Scientist: What surface does this nanobody cover on its target, a DUF2783 domain-containing protein from Rhodospirillales?

The target sequence is MNDNREILDLANRFESIATDGFEGRPYRTALAGLARHVRSHAGLAPQVAHVLGVMIRLIGESDPEGRFAAKIAILHEAVELLTEG

The starting nanobody is ELQLVESGGGLVQAGGSLTVSCAASGRTFYILTLGWSRQAPGKERELVAGISTDGSTKYADSVKGRFTISRDNAKNTLYLQMNSLKPEDTAMYYCAAGFGTANFDDIKSPYGYWGQGTQVTVSG

Here is the predicted structure of the unmutated complex.
């Protein structure tokens, strides 16, 4: 069984990058770099993508007004980079 | 869906101790940054304590040394142990959840996952 702490730490780093993008700061180089790092370790990317999917659902459930749509979009970019780039 | 339910509030004498708990539904507890906020009548809600996914903690200056936050991921439960209670600690205590890696400002995040609150009243 993979170390849930490592997976959670990586997912939180993606969320931080998405927050940077949501606040108008550059994010794409960091996003791509972190995704490349995660993909270089066998079996890690699907688990991190799963946690990001959970984050997207929870954020969306708490956001009926769509205030965080841009952040959710960046988190979806992260999932795409992790699953099939 | 995520639901947060606080319990354990009540009336306690100054100098006493009390533990409040927060039960979370589902299997998403372990990915959350968690915390306790409180709101006294006529005051703004303030963060009291936070705990990240790796167990790192942060406390408001007003409660340092007296309050201890902890989490039990196997039980999906967040705790706040309150010792040396003062009348100024009287407030509605809310369990809160967010996402983040390094600090507890993510608990104050605009995502706004909150429980219904549990009342702590310190007489003295």

Colleague: A mostly helical face, with a hydrophobic patch bordered by polar residues. The structures and binding outcomes are all computed, not measured. Numbering runs sequentially along each chain, not by an antibody scheme.

The binder's CDR1 rests on target L8, V51, V54 and L58, while T53 in CDR2 hydrogen-bonds to target N12. In CDR3, F99 lies against target E15, M55, L58 and I59, and Y111 and Y113 sit around target S62.

Scientist: What does P110R do in the binder's CDR3?

Colleague: Its predicted effect is positive, and this design becomes the running best. Proline grazes target R67 and F68, whereas arginine brushes the oppositely charged E15. The pose shifts, separating binder T53 from target L8 and binder Y111 from target F68, so the gain could reflect charge, a freer backbone or the new placement.

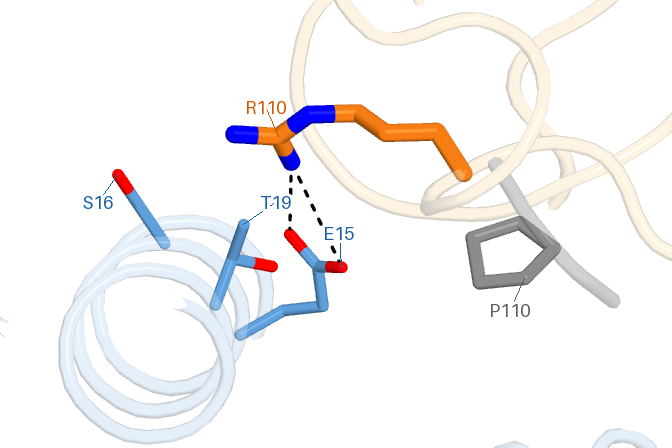
P110R near target E15, S16 and T19, with the old binder laid onto the new pose, the old side chain gray, the new orange and target residues blue. Dashes in these pictures mark polar contacts in a single prediction; the text counts only contacts that most of the models share.

Scientist: And F99Y, in the same loop?

Colleague: That design is expected to be a far weaker binder. Phenylalanine nestles against target M55, L58 and I59, while the tyrosine variant cannot be placed reliably. Burying a hydroxyl among those hydrophobic residues may be costly.

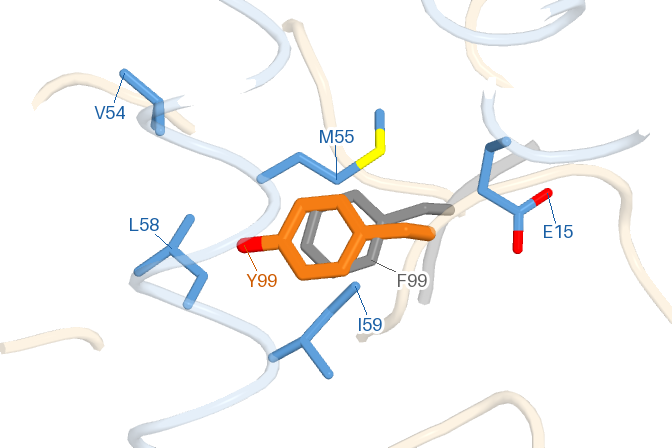
F99Y with target E15, V54, M55, L58 and I59.

Scientist: How does R110Q fare?

Colleague: It is predicted to be very harmful. Arginine's light contact with target E15 gives way to an uncertain pose. Glutamine is shorter and uncharged, but which difference matters is unclear.

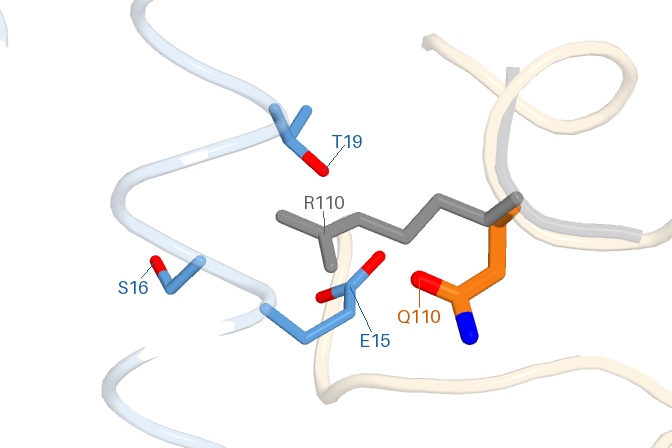
R110Q laid onto the earlier pose, beside target E15, S16 and T19.

Scientist: What about G100Y in CDR3?

Colleague: The predicted effect is strongly negative. Glycine skims target N12 and E15, and with tyrosine no dependable pose emerges. Perhaps the ring lacks room, or the loop needs glycine's flexibility.

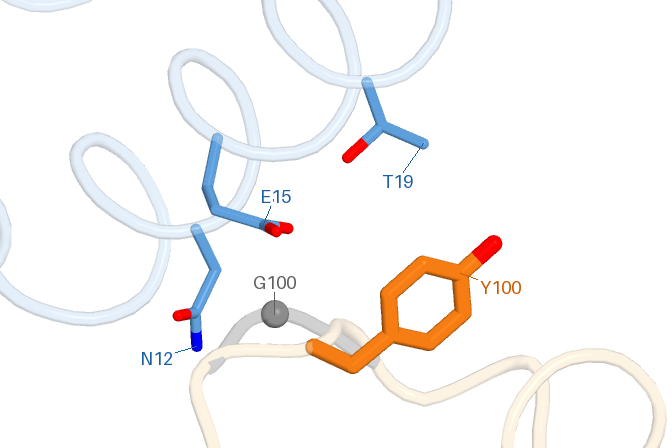
G100Y with target N12, E15 and T19.

Scientist: Suppose CDR3 takes F104Y and G112R together?

Colleague: The pair is expected to give a weaker binder. Neither residue at 104 steadily engages the target. At 112, glycine's faint contact with target S62 becomes arginine packing against F68. That added contact does not explain the decline, and neither replacement can be blamed alone.

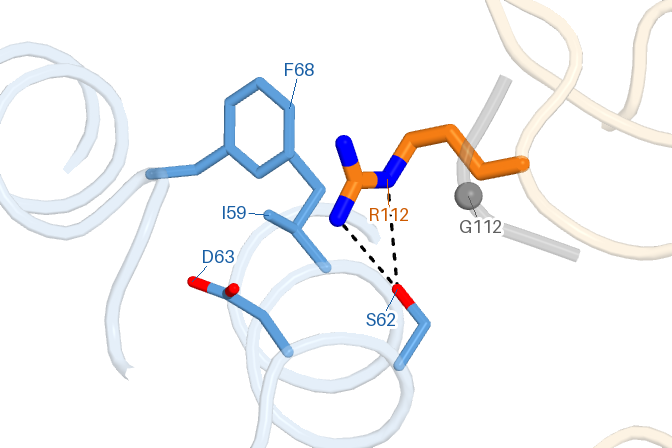
G112R with target I59, S62, D63 and F68.

Scientist: What comes of reversing a CDR3 charge with D106K?

Colleague: It is predicted to be harmless but no help, so aspartate stays. Aspartate has no steady partner in the running best. Lysine forms a salt bridge with target E23 but approaches the positive R25, and these effects may cancel.

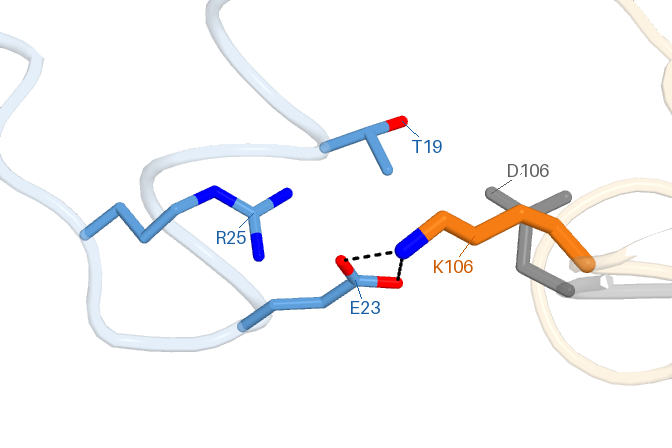
D106K with target T19, E23 and R25.

Scientist: And R110L?

Colleague: A much weaker binder is expected. Leucine cannot offer arginine's charge or hydrogen bonds near target E15, though without a trustworthy pose that explanation is tentative.

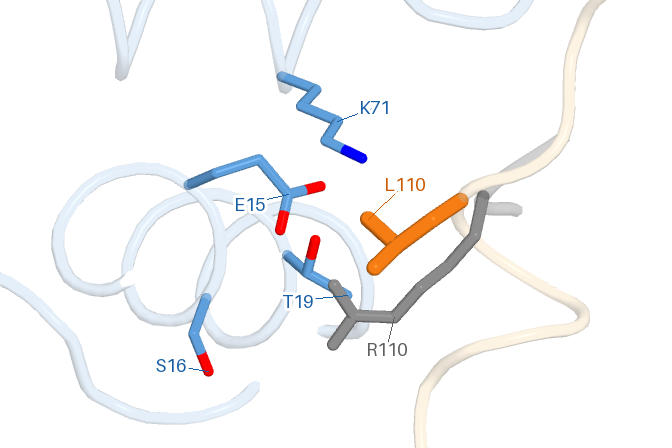
R110L laid onto the earlier pose, beside target E15, S16, T19 and K71.

Scientist: What does G112F do?

Colleague: It is predicted to be helpful and joins the running best. Where glycine only brushes target S62, the ring lies against I59, F68 and K71, plausibly filling unused space. Binder G100 also gains a backbone hydrogen bond to target N12, and binder D106 a salt bridge with target R25. Binder E1 no longer sits near the like-charged target E61.

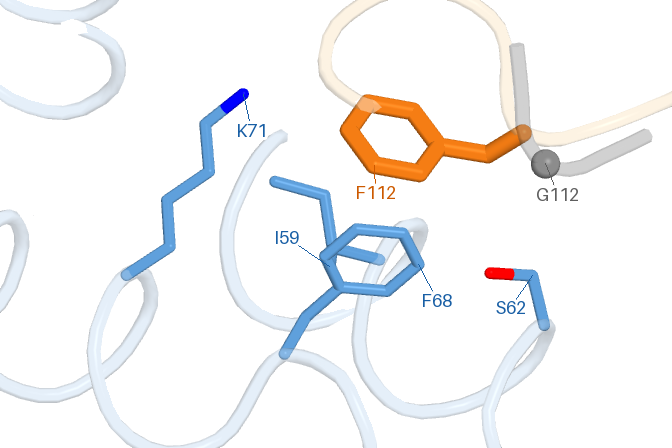
G112F with target I59, S62, F68 and K71.

Scientist: How does R110Y compare with that design?

Colleague: The predicted effect is neutral, and arginine stays. Arginine by now forms a salt bridge with target E15, while tyrosine hydrogen-bonds to E23 instead. The binder loses its new bonds to target N12 and R25, but also a repulsion between its D106 and target E23. These changes may balance, so positive charge seems dispensable here.

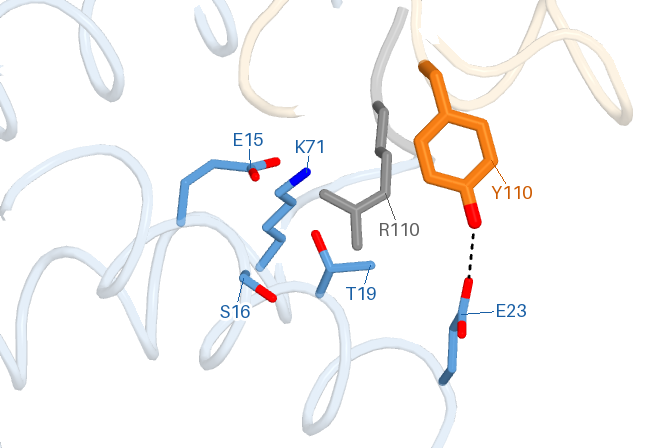
R110Y with target E15, S16, T19, E23 and K71.

Scientist: What about F112R?

Colleague: This design is expected to be a far weaker binder. Arginine hydrogen-bonds to target S62 and still meets F68, but gives up the ring's packing against I59 and K71. Binder S109 also loses target F22 and E23, and binder D106 its salt bridge. The new polar bonds apparently cannot compensate.

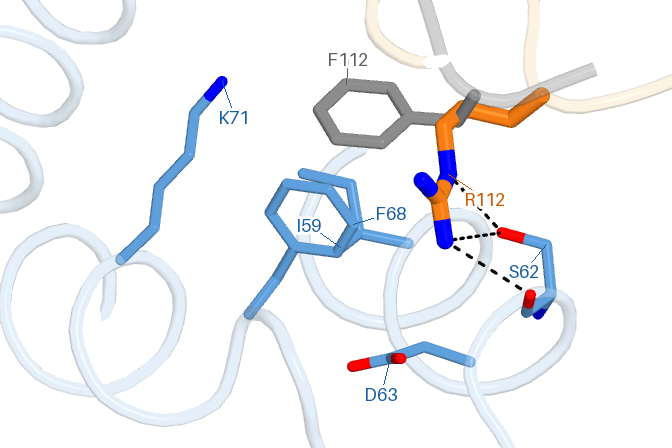
F112R with target I59, S62, D63, F68 and K71.

Scientist: And T101S with K108R, both in CDR3?

Colleague: Their predicted effect is positive, and both enter the running best. Position 101 has no steady contact before or after, and either residue at 108 only grazes target R67 and F68. The contacts neither explain the gain nor say which replacement provides it.

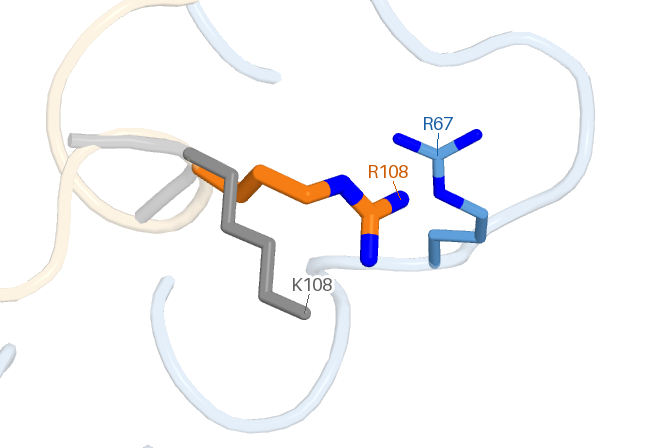
K108R beside target R67.

Scientist: What happens with F112H?

Colleague: The design is expected to be a stronger binder and becomes the running best. Histidine preserves phenylalanine's packing against target I59, F68 and K71 and adds a hydrogen bond to K71. A polar ring probably suits this boundary between hydrophobic and charged surface.

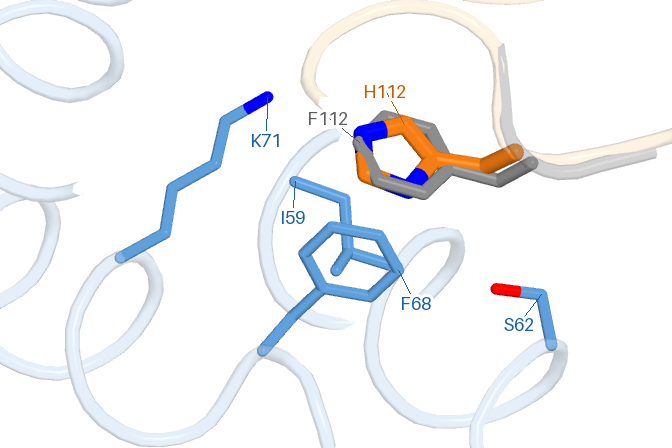
F112H with target I59, S62, F68 and K71.

Scientist: How about I31L in CDR1 together with F99I?

Colleague: The combination is predicted to be very harmful. At 31, leucine keeps target V54 but loses L8. At 99, isoleucine keeps target M55, L58 and I59 but loses E15. Binder G100's hydrogen bond also goes, and binder R110 nears the like-charged target K71. Shape seems to matter beyond hydrophobicity, though either replacement could be responsible.

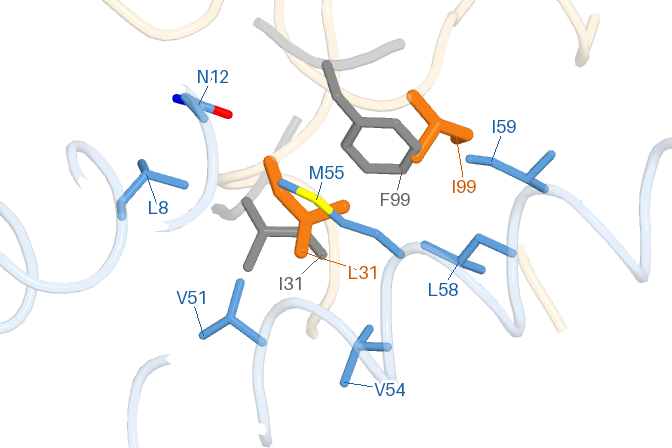
I31L and F99I with target L8, V54, M55, L58 and I59.

Scientist: What does L32S do in CDR1?

Colleague: The predicted effect is negative. Leucine lightly touches target L58, while serine has no lasting contact. So small a loss explains little, although leucine might also support the binder's loops.

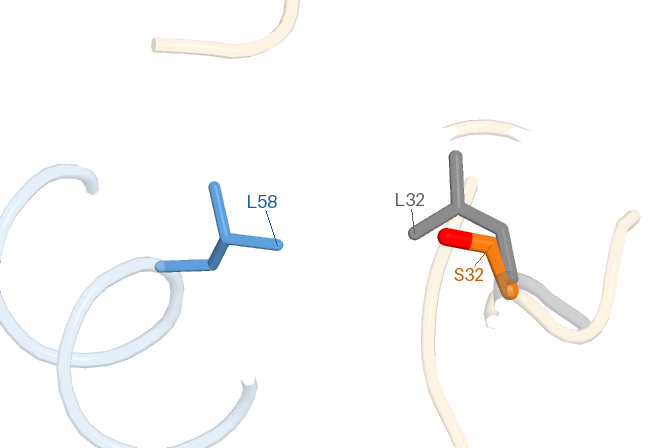
L32S beside target L58.

Scientist: And H112G?

Colleague: A much weaker binder is expected. Glycine merely skims target S62, giving up histidine's packing against I59, F68 and K71 and its hydrogen bond. Binder T53 and D106 also lose their packing against target L8 and T19, respectively, suggesting that the ring helps seat the wider interface.

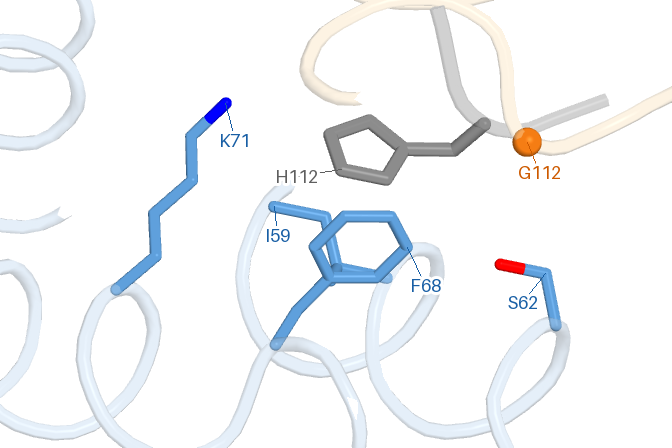
H112G with target I59, S62, F68 and K71.

Scientist: What about F99H with R110I?

Colleague: Their predicted effect is strongly negative. Histidine at 99 retains target E15, M55 and I59 but loses L58. Arginine at 110 now rests against target T19, whereas isoleucine only brushes E15, T19 and K71. Poorer packing at either site could account for it.

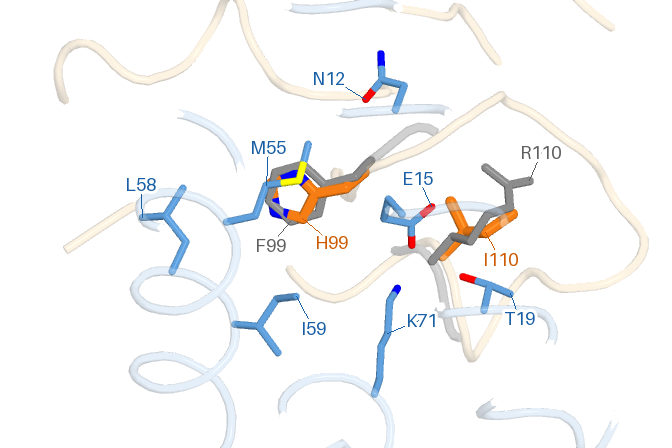
F99H and R110I with target E15, T19, M55, L58, I59 and K71.

Scientist: And F99E with G100Y?

Colleague: Together they are predicted to be very harmful. Phenylalanine's packing and glycine's backbone bond to target N12 give way to an unreliable pose. Glutamate probably suits the hydrophobic patch poorly, but G100Y alone is very harmful in an earlier design, so glutamate's share is unknown.

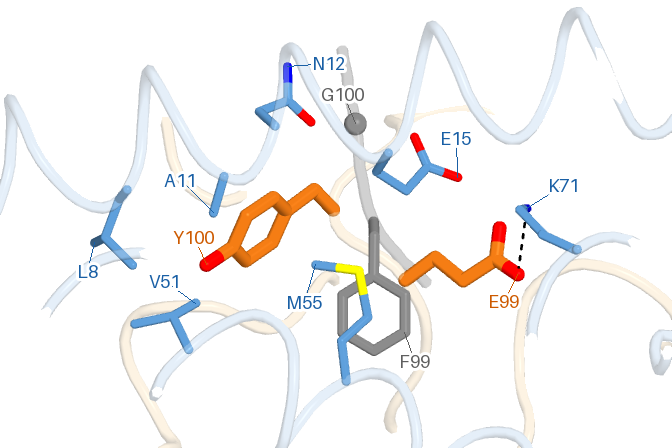
F99E and G100Y with target L8, N12, E15, V51 and M55.

Scientist: Which design comes out best overall?

Colleague: The one carrying T101S, K108R, P110R and G112H. Its interface is confidently modelled, and it is expected to be a far stronger binder than the start.

Its sequence is ELQLVESGGGLVQAGGSLTVSCAASGRTFYILTLGWSRQAPGKERELVAGISTDGSTKYADSVKGRFTISRDNAKNTLYLQMNSLKPEDTAMYYCAAGFGSANFDDIRSRYHYWGQGTQVTVSG

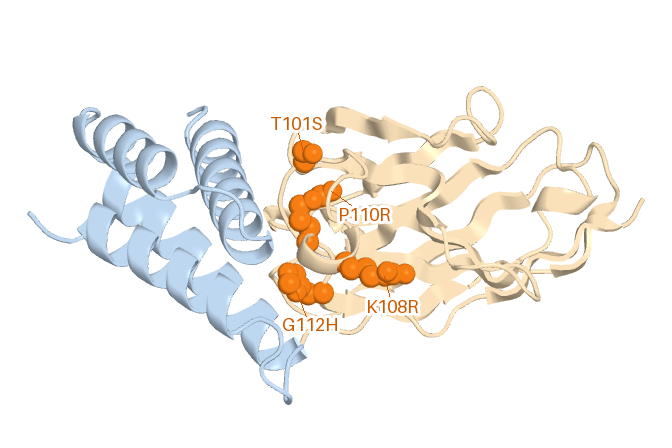
The final complex, with the target pale blue, the binder pale orange and side chains that differ from the start as orange spheres.

Scientist: So what does this target want from a binder?

Colleague: The predictions favor two CDR3 rings: phenylalanine at 99 against target M55, L58 and I59, and a ring at 112, preferably histidine, against target I59, F68 and K71. They favor arginine at 110, with tyrosine comparable in one setting, glycine at 100 beside target N12, leucine at 32, and S101 and R108 as a pair. Around these, binder Y30, I31 and T53 cover target L8, binder S109 meets target F22 and E23, and binder Y113 rests on target L58.

They disfavor tyrosine at 99 or 100, glutamine or leucine at 110, glycine or arginine at 112, and serine at 32. On this surface, they favor adding a hydrogen bond where the existing packing survives.